Researcher: A lone phenylalanine is the only aromatic residue in this mostly helical site on a Streptomyces HEAT repeat domain-containing protein. The binder is an antibody Fv.

The target sequence is: MSRMPVSASLILEFVRNIAASDPRVRELAADQVTDLASSYSLTDGRVLTGVLATAALCEEDPAALEAQLNAIIQLGPLAEPDMVAILQALDVDELPGELGDYVRDILEG

The starting design is: VH: QVQLQESGPGLVKPSQTLSLTCSFSGFSLTSTLYSVGWIRQPSGKGLEWLAHILNDGIPFYNPSLKSRLTISKDTSKNQVSLKITSVTAADTAVYFCARAEYGEGLLFSWGQGTLVTVSS VL: DIQMTQSTSSLSASVGDRVTITCRASQSVGSALNWYQQKPGKAVKLLIYWADELESGVPSRFSGSGSGTDYTLTISSLQQEDFATYFCQQFRLSSWTFGQGTKLEIK

Predicted starting complex, target first:
């Protein structure tokens, strides 16, 4: 009821920081997307999902990758199948720890 | 130059609502992650973050106090306000406002603080 | 929430001393940690962000280090203006929390 829509400027700041050169900044940005998961419009949720999925394809830092995949999970219905389909390009068997399970969960949901 | 100044009632009776205003100058928000926040410090104790509000109006609240807090802004006056409902003696503290960066949790320009005492 | 503990509430030192102030998090904060200085009658000042990055205008005798759960603020040669209270603060979670503070006093 009192939830305010996230501004385009804030969405663009998240997009910029998800692509930052410092992996600590990328990780934190993904967590900040998660913090506001209940506040996105359908359109903005789809944009963030696509950006996070694309970032995950290029991500070499395991903590940032986990944060990006968790953000997609927490976006829930906003993370539509066509926006996450590019994650099929990840080799889930080469992912550290339980991150392959995150990818399978995203692609199956 | 960045300046922030708190104003408040000084004395508030228990069960009433505490209202605080932060008036600021010397900055414009160049990133939507910049904000104004409120921090308090009871006498002889540590700092407690209360809330901040982004330039687009999105508020963030300390979860342990969220049911009692309301933060709002008036962009035309360069002011940010905080209300705390149902105050008790535990709310006696010095209240600071600060320019914050949500992205790195930075509280990088602080006001001098204003004392609020909750007493009958 | 992440609790931040500064186990030493007060520390006595002399001008010229090397001083180390510690901060421990209840879980890893991944270097998402800031240090602040508080003096009576003055605005609180940011010193260090991201555990080890020196804020503009802060003297180089201040440094930060640490990772995971354990962080330190070091003053390499204490000056008279450095007697103050120092707080750590985590920003790994949106519910920011501070340590209890360490007051640095003249010995």
């Amino acid at each position: 009821m009192s939830r305010m829509p996230v501004s385009a400027s804030l969405i663009l700041e998240f997009v910029r920081n998800i692509a930052a050169s410092d992996p600590r900044v990328r990780e934190l940005a993904a967590d900040q997307v998660t913090d506001l998961a209940s506040s996105y419009s359908l359109t903005d949720g789809r944009v963030l999902t696509g950006v996070l999925a694309t970032a995950a394809l290029c991500e070499e830092d395991p903590a940032a990758l986990e944060a990006q995949l968790n953000a997609i999970i927490q976006l829930g219905p906003l993370a539509e199948p066509d926006m996450v389909a590019i994650l099929q390009a990840l080799d889930v068997d080469e992912l550290p720890g339980e991150l392959g399970d995150y990818v399978r969960d995203i692609l199956e949901g | 130059q960045v300046q922030l100044q708190e104003s408040g009632p000084g004395l508030v009776k228990p069960s009433q609502t505490l209202s605080l205003t932060c008036s600021f100058s010397g900055f414009s928000l160049t990133s939507t992650l910049y904000s104004v926040g409120w921090i308090r410090q009871p006498s002889g104790k540590g700092l407690e973050w209360l809330a901040h509000i982004l330039n687009d109006g999105i508020p963030f609240y300390n979860p342990s106090l969220k049911s009692r807090l309301t933060i709002s802004k008036d962009t035309s006056k360069n002011q940010v306000s905080l209300k705390i409902t149902s105050v008790t003696a535990a709310d006696t503290a010095v209240y600071f406002c600060a320019r914050a960066e949500y992205g790195e949790g930075l509280l990088f320009s602080w006001g001098q603080g204003t004392l609020v005492t909750v007493s009958s | 929430d992440i609790q931040m503990t500064q186990s030493t509430s007060s520390l006595s030192a002399s001008v010229g001393d090397r001083v180390t102030i510690t901060c421990r998090a209840s879980q890893s904060v991944g270097s998402a940690l800031n240090w602040y200085q508080q003096k009576p009658g003055k605005a609180v000042k940011l010193l260090i962000y991201w555990a080890d990055e020196l804020e503009s205008g802060v003297p180089s005798r201040f440094s930060g280090s640490g990772s995971g759960t354990d962080y330190t603020l070091t003053i390499s040669s204490l000056q008279q203006e450095d007697f103050a209270t120092y707080f750590c603060q985590q920003f790994r979670l949106s519910s920011w929390t501070f340590g209890q503070g360490t007051k640095l006093e003249i010995k």

How do they meet?

Modeller: Every structure and binding effect here is computed, so however plausible, none is a measurement. I number each chain sequentially and call binder residues heavy or light; the rest are the target's. The heavy loops reach from Val6 to Glu13 and across to Gln32 and Leu36. Light Trp50 rests against Arg24 and Leu28, while light Arg92 pairs with Glu27 and Asp31.

Researcher: Round one makes heavy S31G and Y102L. Does that bind better or worse than the start?

Modeller: Far worse; predicted binding drops sharply. Heavy Ser31 in CDR-H1 only grazes Glu13, while heavy Tyr102 in CDR-H3 lies against Gln32. Losing the ring may remove support there, but the variant has no reliable pose to check. The start remains the incumbent, our best design so far.

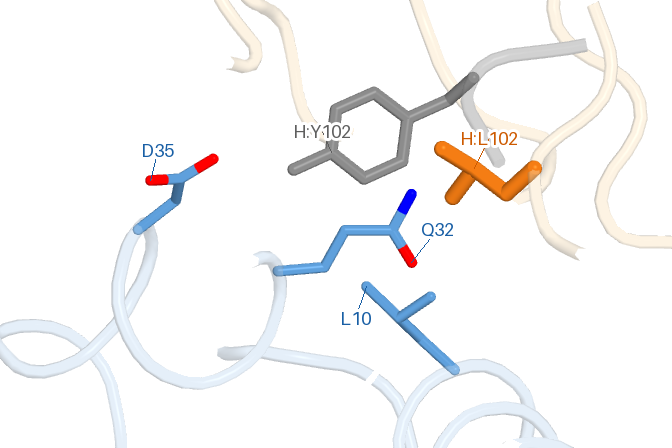
Heavy Y102L near Leu10, Gln32 and Asp35, with the old side chain gray, the new one orange and target residues blue. These views use one predicted model apiece and draw its polar contacts as dashes; the text goes by what most predictions agree on, which may be fewer bonds.

Researcher: Do heavy D56Q and G57M do anything to binding?

Modeller: Yes, they are predicted to weaken it. In CDR-H2, heavy Asp56 hydrogen-bonds to Ser7, including its backbone, and heavy Gly57 has no lasting contact. The new placement is uncertain. Glutamine may be too long for those bonds, or methionine may restrict a turn that needs glycine.

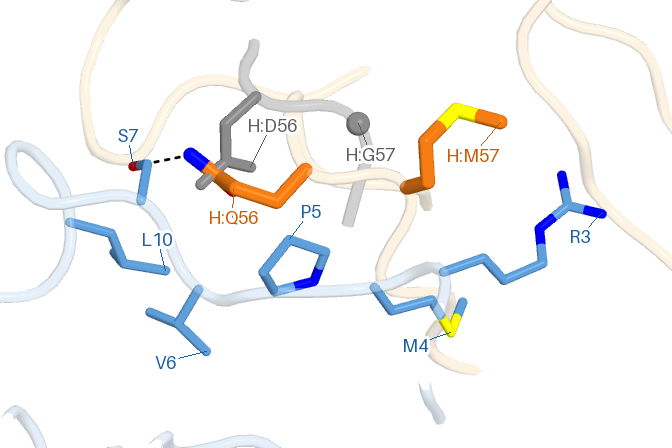
Heavy D56Q and G57M with target Arg3 through Ser7 and Leu10.

Researcher: Are heavy Y102R, light E53S and light S94T likely to reinforce the interaction?

Modeller: No, they are expected to undermine it. The ring against Gln32 goes, and two marginal contacts are altered: light Glu53 in CDR-L2 with Arg24, and light Ser94 in CDR-L3 with Asp35. Without a dependable pose, I can't divide the blame.

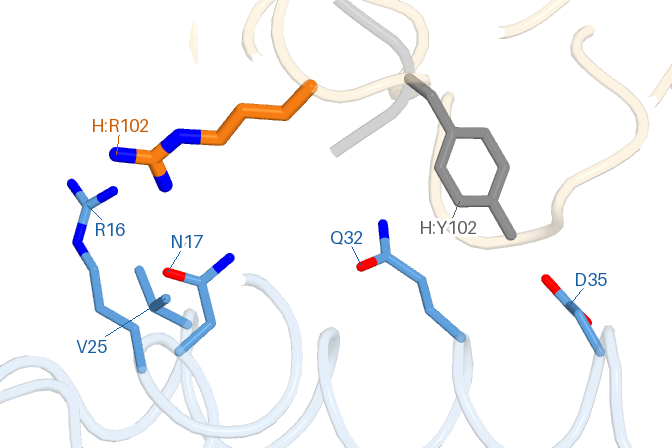
Heavy Y102R laid onto the earlier pose, with target Arg16, Asn17, Val25, Gln32 and Asp35.

Researcher: Which way does binding move with heavy V36I and F108D?

Modeller: Downward, in the prediction. Neither heavy Val36 in CDR-H1 nor heavy Phe108 in CDR-H3 steadily touches the target, and the variant's pose is unresolved, so contacts don't explain it. Replacing an aromatic ring with a charge might disturb the antibody's own packing.

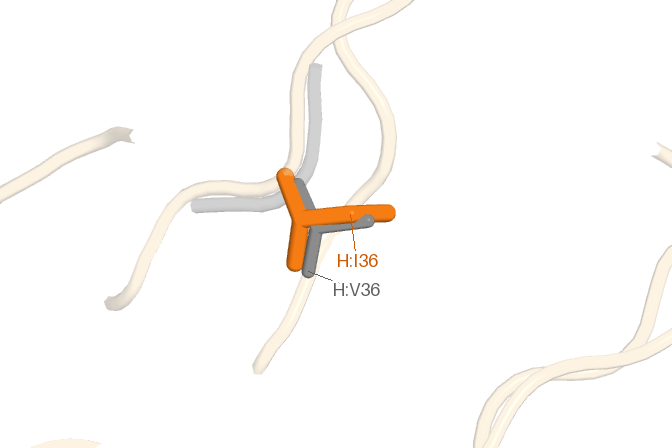
Heavy V36I laid onto the earlier pose, with no target residue close enough to draw.

Researcher: I'm deciding whether to order heavy I58Y. Is it better or worse than the incumbent?

Modeller: Better; predicted binding improves, and it becomes the incumbent. Heavy Ile58 in CDR-H2 touches only Val6, whereas tyrosine spreads over Met4, Pro5, Val6 and Leu10. Its broad ring probably suits this nonpolar patch. Heavy Asp56 gains a hydrogen bond to Ser9, heavy Pro59 meets Met4 and heavy Tyr102 reaches Leu10, although heavy Gly103 loses its backbone bond to Gln32.

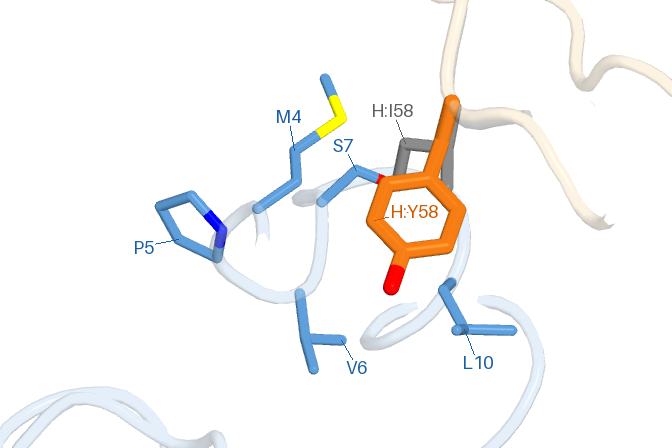
Heavy I58Y, with the old binder laid onto the new pose, beside target Met4 through Ser7 and Leu10.

Researcher: Do heavy L54Y, D56G and G103D affect binding at all?

Modeller: Yes, they greatly weaken it in the model. In CDR-H2, heavy Leu54 covers Leu10 and heavy Asp56 bonds to Ser7 and Ser9; heavy Gly103 in CDR-H3 skims Leu28 and Gln32. No convincing pose emerges. Glycine cannot make side-chain hydrogen bonds, and the two larger replacements may crowd the interface.

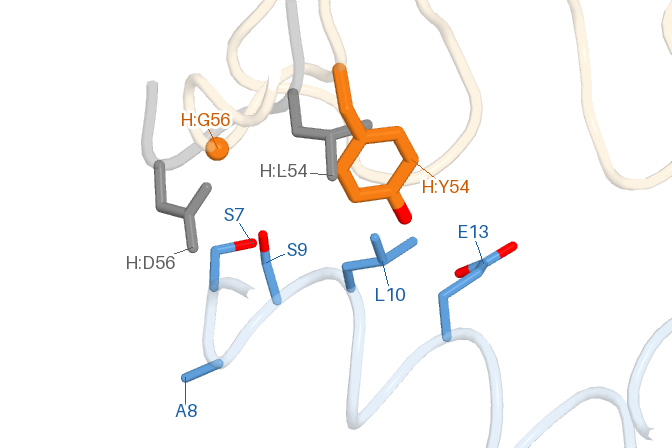
Heavy L54Y and D56G with target Ser7 through Leu10 and Glu13.

Researcher: Is the interaction likely to be reinforced by heavy A100G and L106G?

Modeller: Yes, it is predicted to be, and both changes carry forward. Neither CDR-H3 position holds the target before or after. Elsewhere, heavy Leu33 gains Ser9 and Leu10, and heavy Tyr102 gains Glu13, while heavy Asp56 loses its Ser9 bond. The effect looks indirect, perhaps because the glycines let the loops settle differently.

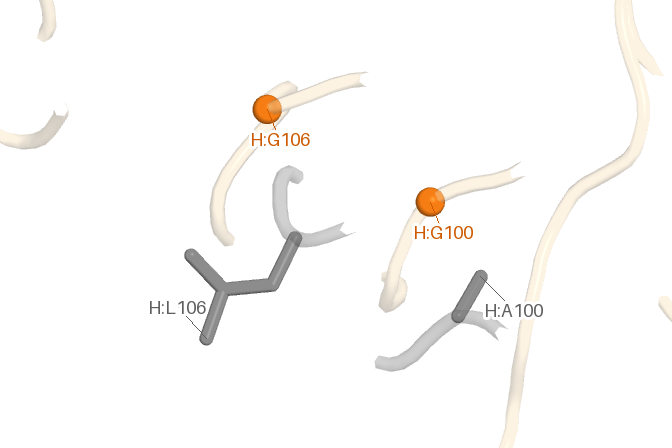
Heavy A100G and L106G, with no target residue near enough to show.

Researcher: What is the direction for heavy L33I?

Modeller: Steeply downward for computed binding. Heavy Leu33 in CDR-H1 nestles against Ser9, Leu10 and Glu13. Isoleucine keeps no steady contact, and heavy Tyr102 also loses Glu13. Isoleucine branches closer to the backbone, which may fit poorly in this version of the loop.

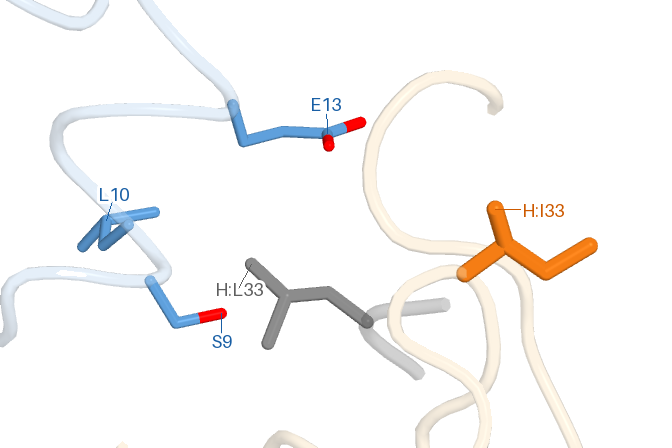
Heavy L33I beside target Ser9, Leu10 and Glu13.

Researcher: Is a variant with heavy L33S, heavy G57R and light D52N better or worse?

Modeller: Much worse, by prediction. Serine is a small, polar substitute for heavy Leu33 against Ser9, Leu10 and Glu13. Asparagine cannot keep the salt bridge from light Asp52 in CDR-L2 to Arg24, and arginine adds bulk where heavy Gly57 brushes Met4. Any could matter, as the variant can't be placed reliably.

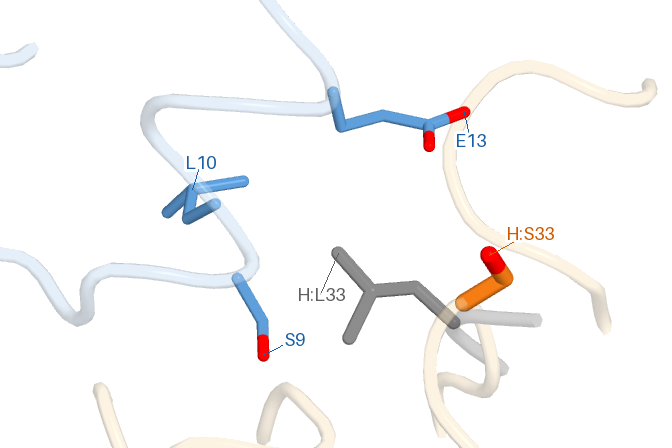
Heavy L33S laid onto the earlier pose, with target Ser9, Leu10 and Glu13.

Researcher: This round applies heavy S31G and Y102L to the current incumbent. Do they do anything?

Modeller: Yes, they strengthen predicted binding, and both are kept. Heavy position 31 has no steady contact either way. Heavy Tyr102 lies against Leu10, Glu13, Gln32 and that lone phenylalanine, Phe14; leucine instead bonds to Gln32 through its backbone. Heavy Tyr58 gains a hydrogen bond to Ser39 but leaves Leu10, heavy Asp56 settles against Ser7, light Ser31 meets Arg24, and light Arg92 loses Glu27. The same pair fares badly in round one, so its value apparently depends on the changes adopted since.

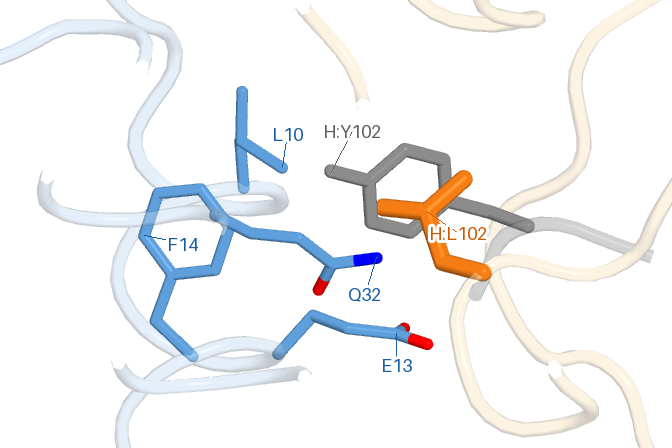
Heavy Y102L among target Leu10, Glu13, Phe14 and Gln32.

Researcher: Would heavy D56Y and Y58D reinforce the interaction?

Modeller: No, the model has it severely undermined. Heavy Asp56 bonds to Ser7, while heavy Tyr58 covers Met4, Val6 and Leu36 and bonds to Ser39. The swap leaves no trustworthy pose. It probably puts a charge against nonpolar residues and a bulky ring where a short acceptor fits.

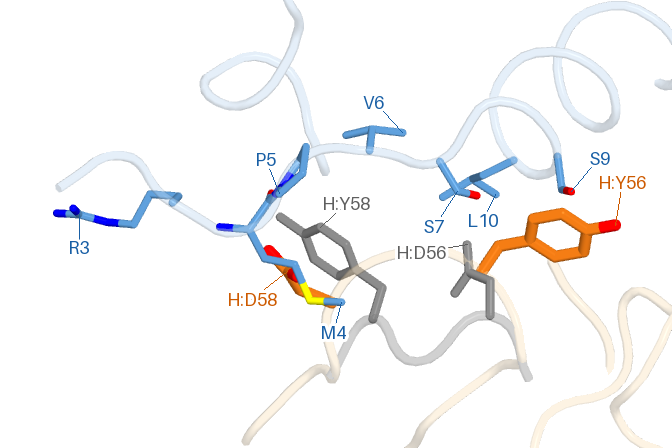
Heavy Y58D and D56Y laid onto the earlier pose, with target Arg3 through Ser7, Ser9 and Leu10.

Researcher: Which direction for heavy Y58L, heavy L102Y and light R92M?

Modeller: Downward; modelled binding deteriorates greatly. Heavy Leu58 keeps only Met4, losing Val6, Leu36 and Ser39. Heavy Tyr102 retains the backbone bond to Gln32. In CDR-L3, light Met92 still touches Asp35 but lacks arginine's salt bridge to it and hydrogen bond to the Asp31 backbone. Light Leu93 and Ser94 stop packing against Asp35, and light Ser31 leaves Arg24. Both chains seem to lose their hold.

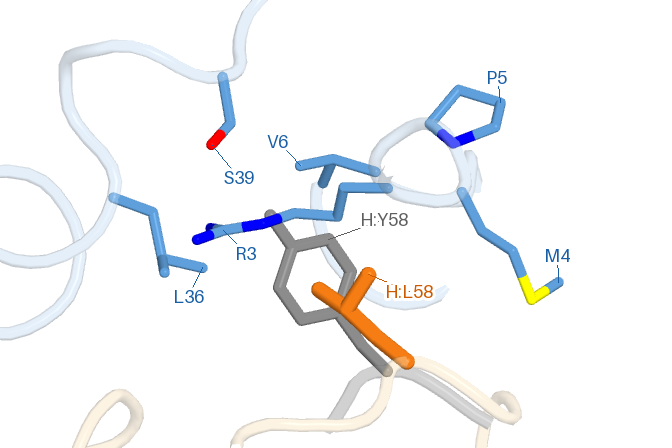
Heavy Y58L with target Arg3 through Val6, Leu36 and Ser39.

Researcher: Should I expect better or worse from heavy L29S, heavy L33I and light F91Q?

Modeller: Better; predicted binding improves, making this the incumbent. Heavy position 29 in CDR-H1 stays without steady contact, and light position 91 in CDR-L3 still just grazes Leu28. Heavy Ile33 keeps Glu13 and trades Leu10 for Ser9, while heavy Leu102 gains packing against Glu13, Phe14 and Gln32. Heavy L33I loses badly alone in an earlier design, so its surroundings probably matter, and no single change earns the credit.

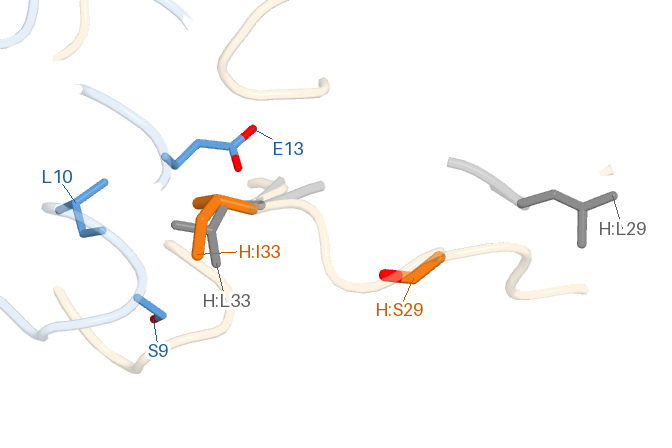
Heavy L33I and L29S with target Ser9, Leu10 and Glu13.

Researcher: Do heavy D56T and light W50R make any difference?

Modeller: Yes, computed binding is far weaker. Light Trp50 in CDR-L2 lies across Arg24, Val25 and Leu28, so arginine would remove a broad nonpolar face and might repel Arg24. Threonine may also miss the bond heavy Asp56 makes to Ser7. With the pose unsettled, both are inferences.

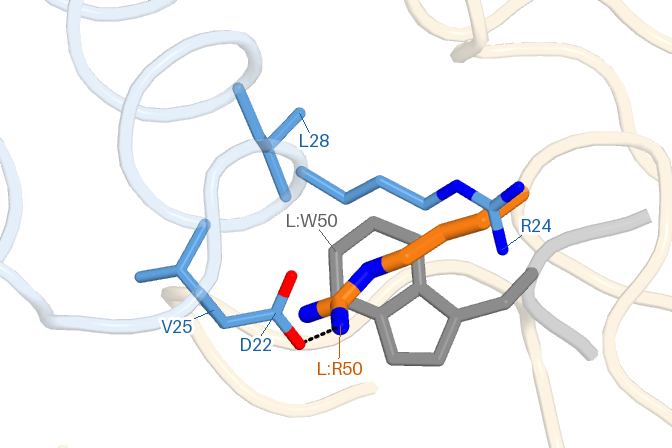
Light W50R beside target Asp22, Arg24, Val25 and Leu28.

Researcher: Is heavy L54K likely to reinforce the interaction?

Modeller: No, it is predicted to undermine it badly. Lysine still touches Leu10 as leucine does, but probably pays for bringing a charge onto a nonpolar surface. Heavy Tyr58 gains a bond to the Met4 backbone, while light Ser94 loses its backbone bond to Asp35.

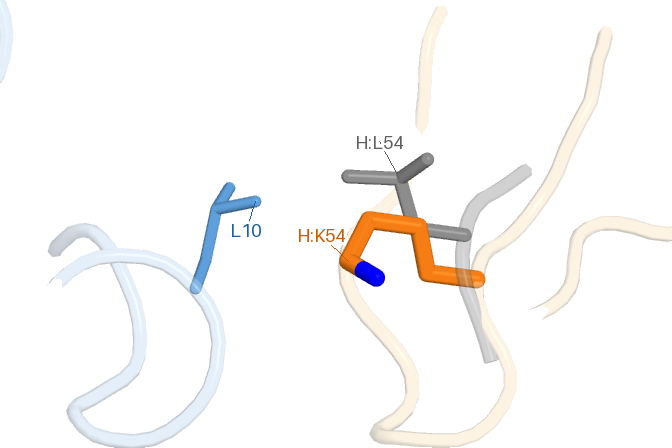
Heavy L54K beside target Leu10.

Researcher: Which way does heavy Y58M move binding?

Modeller: Neither way; the prediction is about the same, and the incumbent keeps tyrosine. Methionine preserves the packing against Met4, Val6 and Leu36 without the hydrogen bond to Ser39. That suggests covering the patch matters more than the hydroxyl or the ring itself.

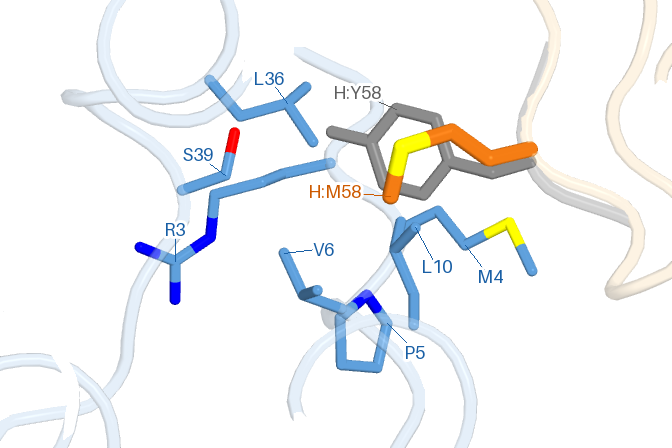
Heavy Y58M with target Arg3 through Val6, Leu10, Leu36 and Ser39.

Researcher: Is heavy I33V with heavy L102R better or worse than the incumbent?

Modeller: Far worse; expected binding drops. The shorter heavy Val33 keeps Glu13 but loses Ser9. Heavy Arg102 forms a salt bridge with Glu13, yet gives up leucine's packing against Glu13, Phe14 and Gln32 and its backbone bond to Gln32. The charge pair apparently cannot repay the combined losses.

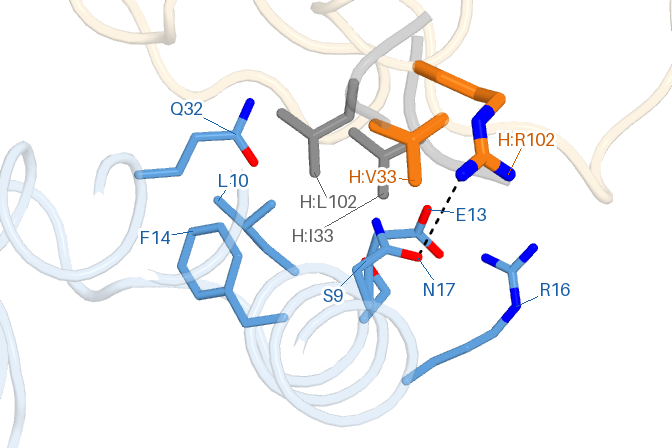
Heavy L102R and I33V with target residues including Ser9, Glu13, Phe14 and Gln32.

Researcher: Does heavy L102K alone do anything?

Modeller: Yes, it sharply weakens predicted binding. Lysine rests against Asn17 and abandons Glu13, Phe14 and Gln32. Heavy Ile33 loses Ser9, heavy Tyr58 loses Val6 and light Ser31 loses Arg24, although light Trp50 gains a backbone bond to Arg24. As with arginine, a long cation seems ill suited to the space beside Phe14.

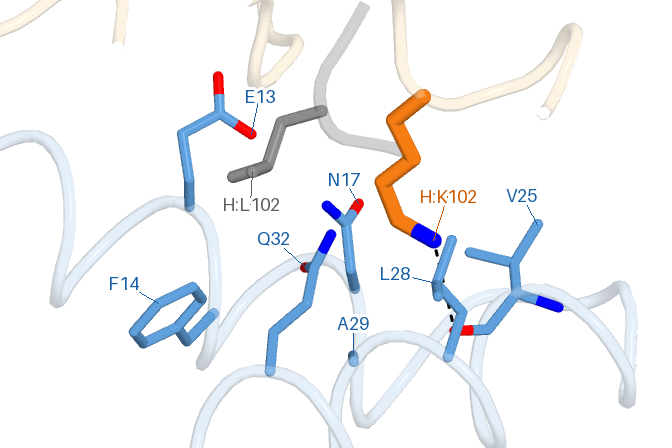
Heavy L102K with target residues including Glu13, Phe14, Asn17 and Gln32.

Researcher: Which design is best overall?

Modeller: The one carrying heavy L29S, S31G, L33I, I58Y, A100G, Y102L and L106G with light F91Q. It is predicted to bind far better than the start, and its interface is modelled with confidence.

Its sequence is: VH: QVQLQESGPGLVKPSQTLSLTCSFSGFSSTGTIYSVGWIRQPSGKGLEWLAHILNDGYPFYNPSLKSRLTISKDTSKNQVSLKITSVTAADTAVYFCARGELGEGGLFSWGQGTLVTVSS VL: DIQMTQSTSSLSASVGDRVTITCRASQSVGSALNWYQQKPGKAVKLLIYWADELESGVPSRFSGSGSGTDYTLTISSLQQEDFATYFCQQQRLSSWTFGQGTKLEIK

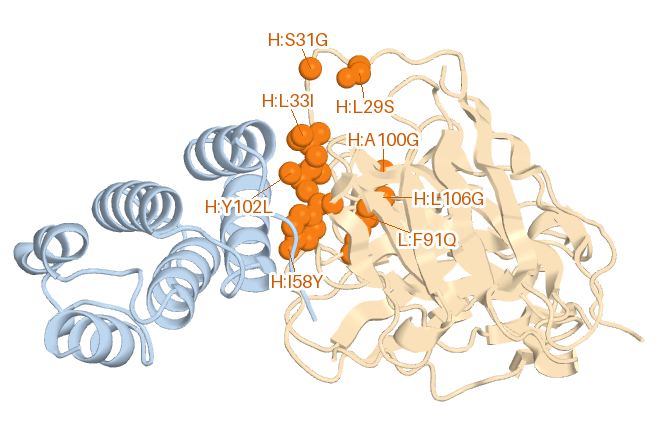
The whole final complex, with the target pale blue, the binder pale orange and side chains that differ from the start as orange spheres.

Researcher: What does this target want from a binder?

Modeller: The predictions favor uncharged packing from the heavy chain: tyrosine or methionine at heavy 58 over Met4, Val6 and Leu36, and leucine at heavy 54 against Leu10. They favor leucine at heavy 102 beside Phe14, with its backbone bonded to Gln32, and leucine or isoleucine at heavy 33 against Ser9 and Glu13. The best choice at those two positions depends on the rest of the design, possibly including residues that never touch the target.

The favored design also keeps a short acceptor, heavy Asp56, at Ser7, a broad ring, light Trp50, over Arg24, Val25 and Leu28, and a cation, light Arg92, at Asp31 and Asp35. These are only changed alongside others, so their individual importance is less certain. The predictions argue against charges at heavy 54, 58 and 102, and against giving up close packing for a salt bridge to Glu13.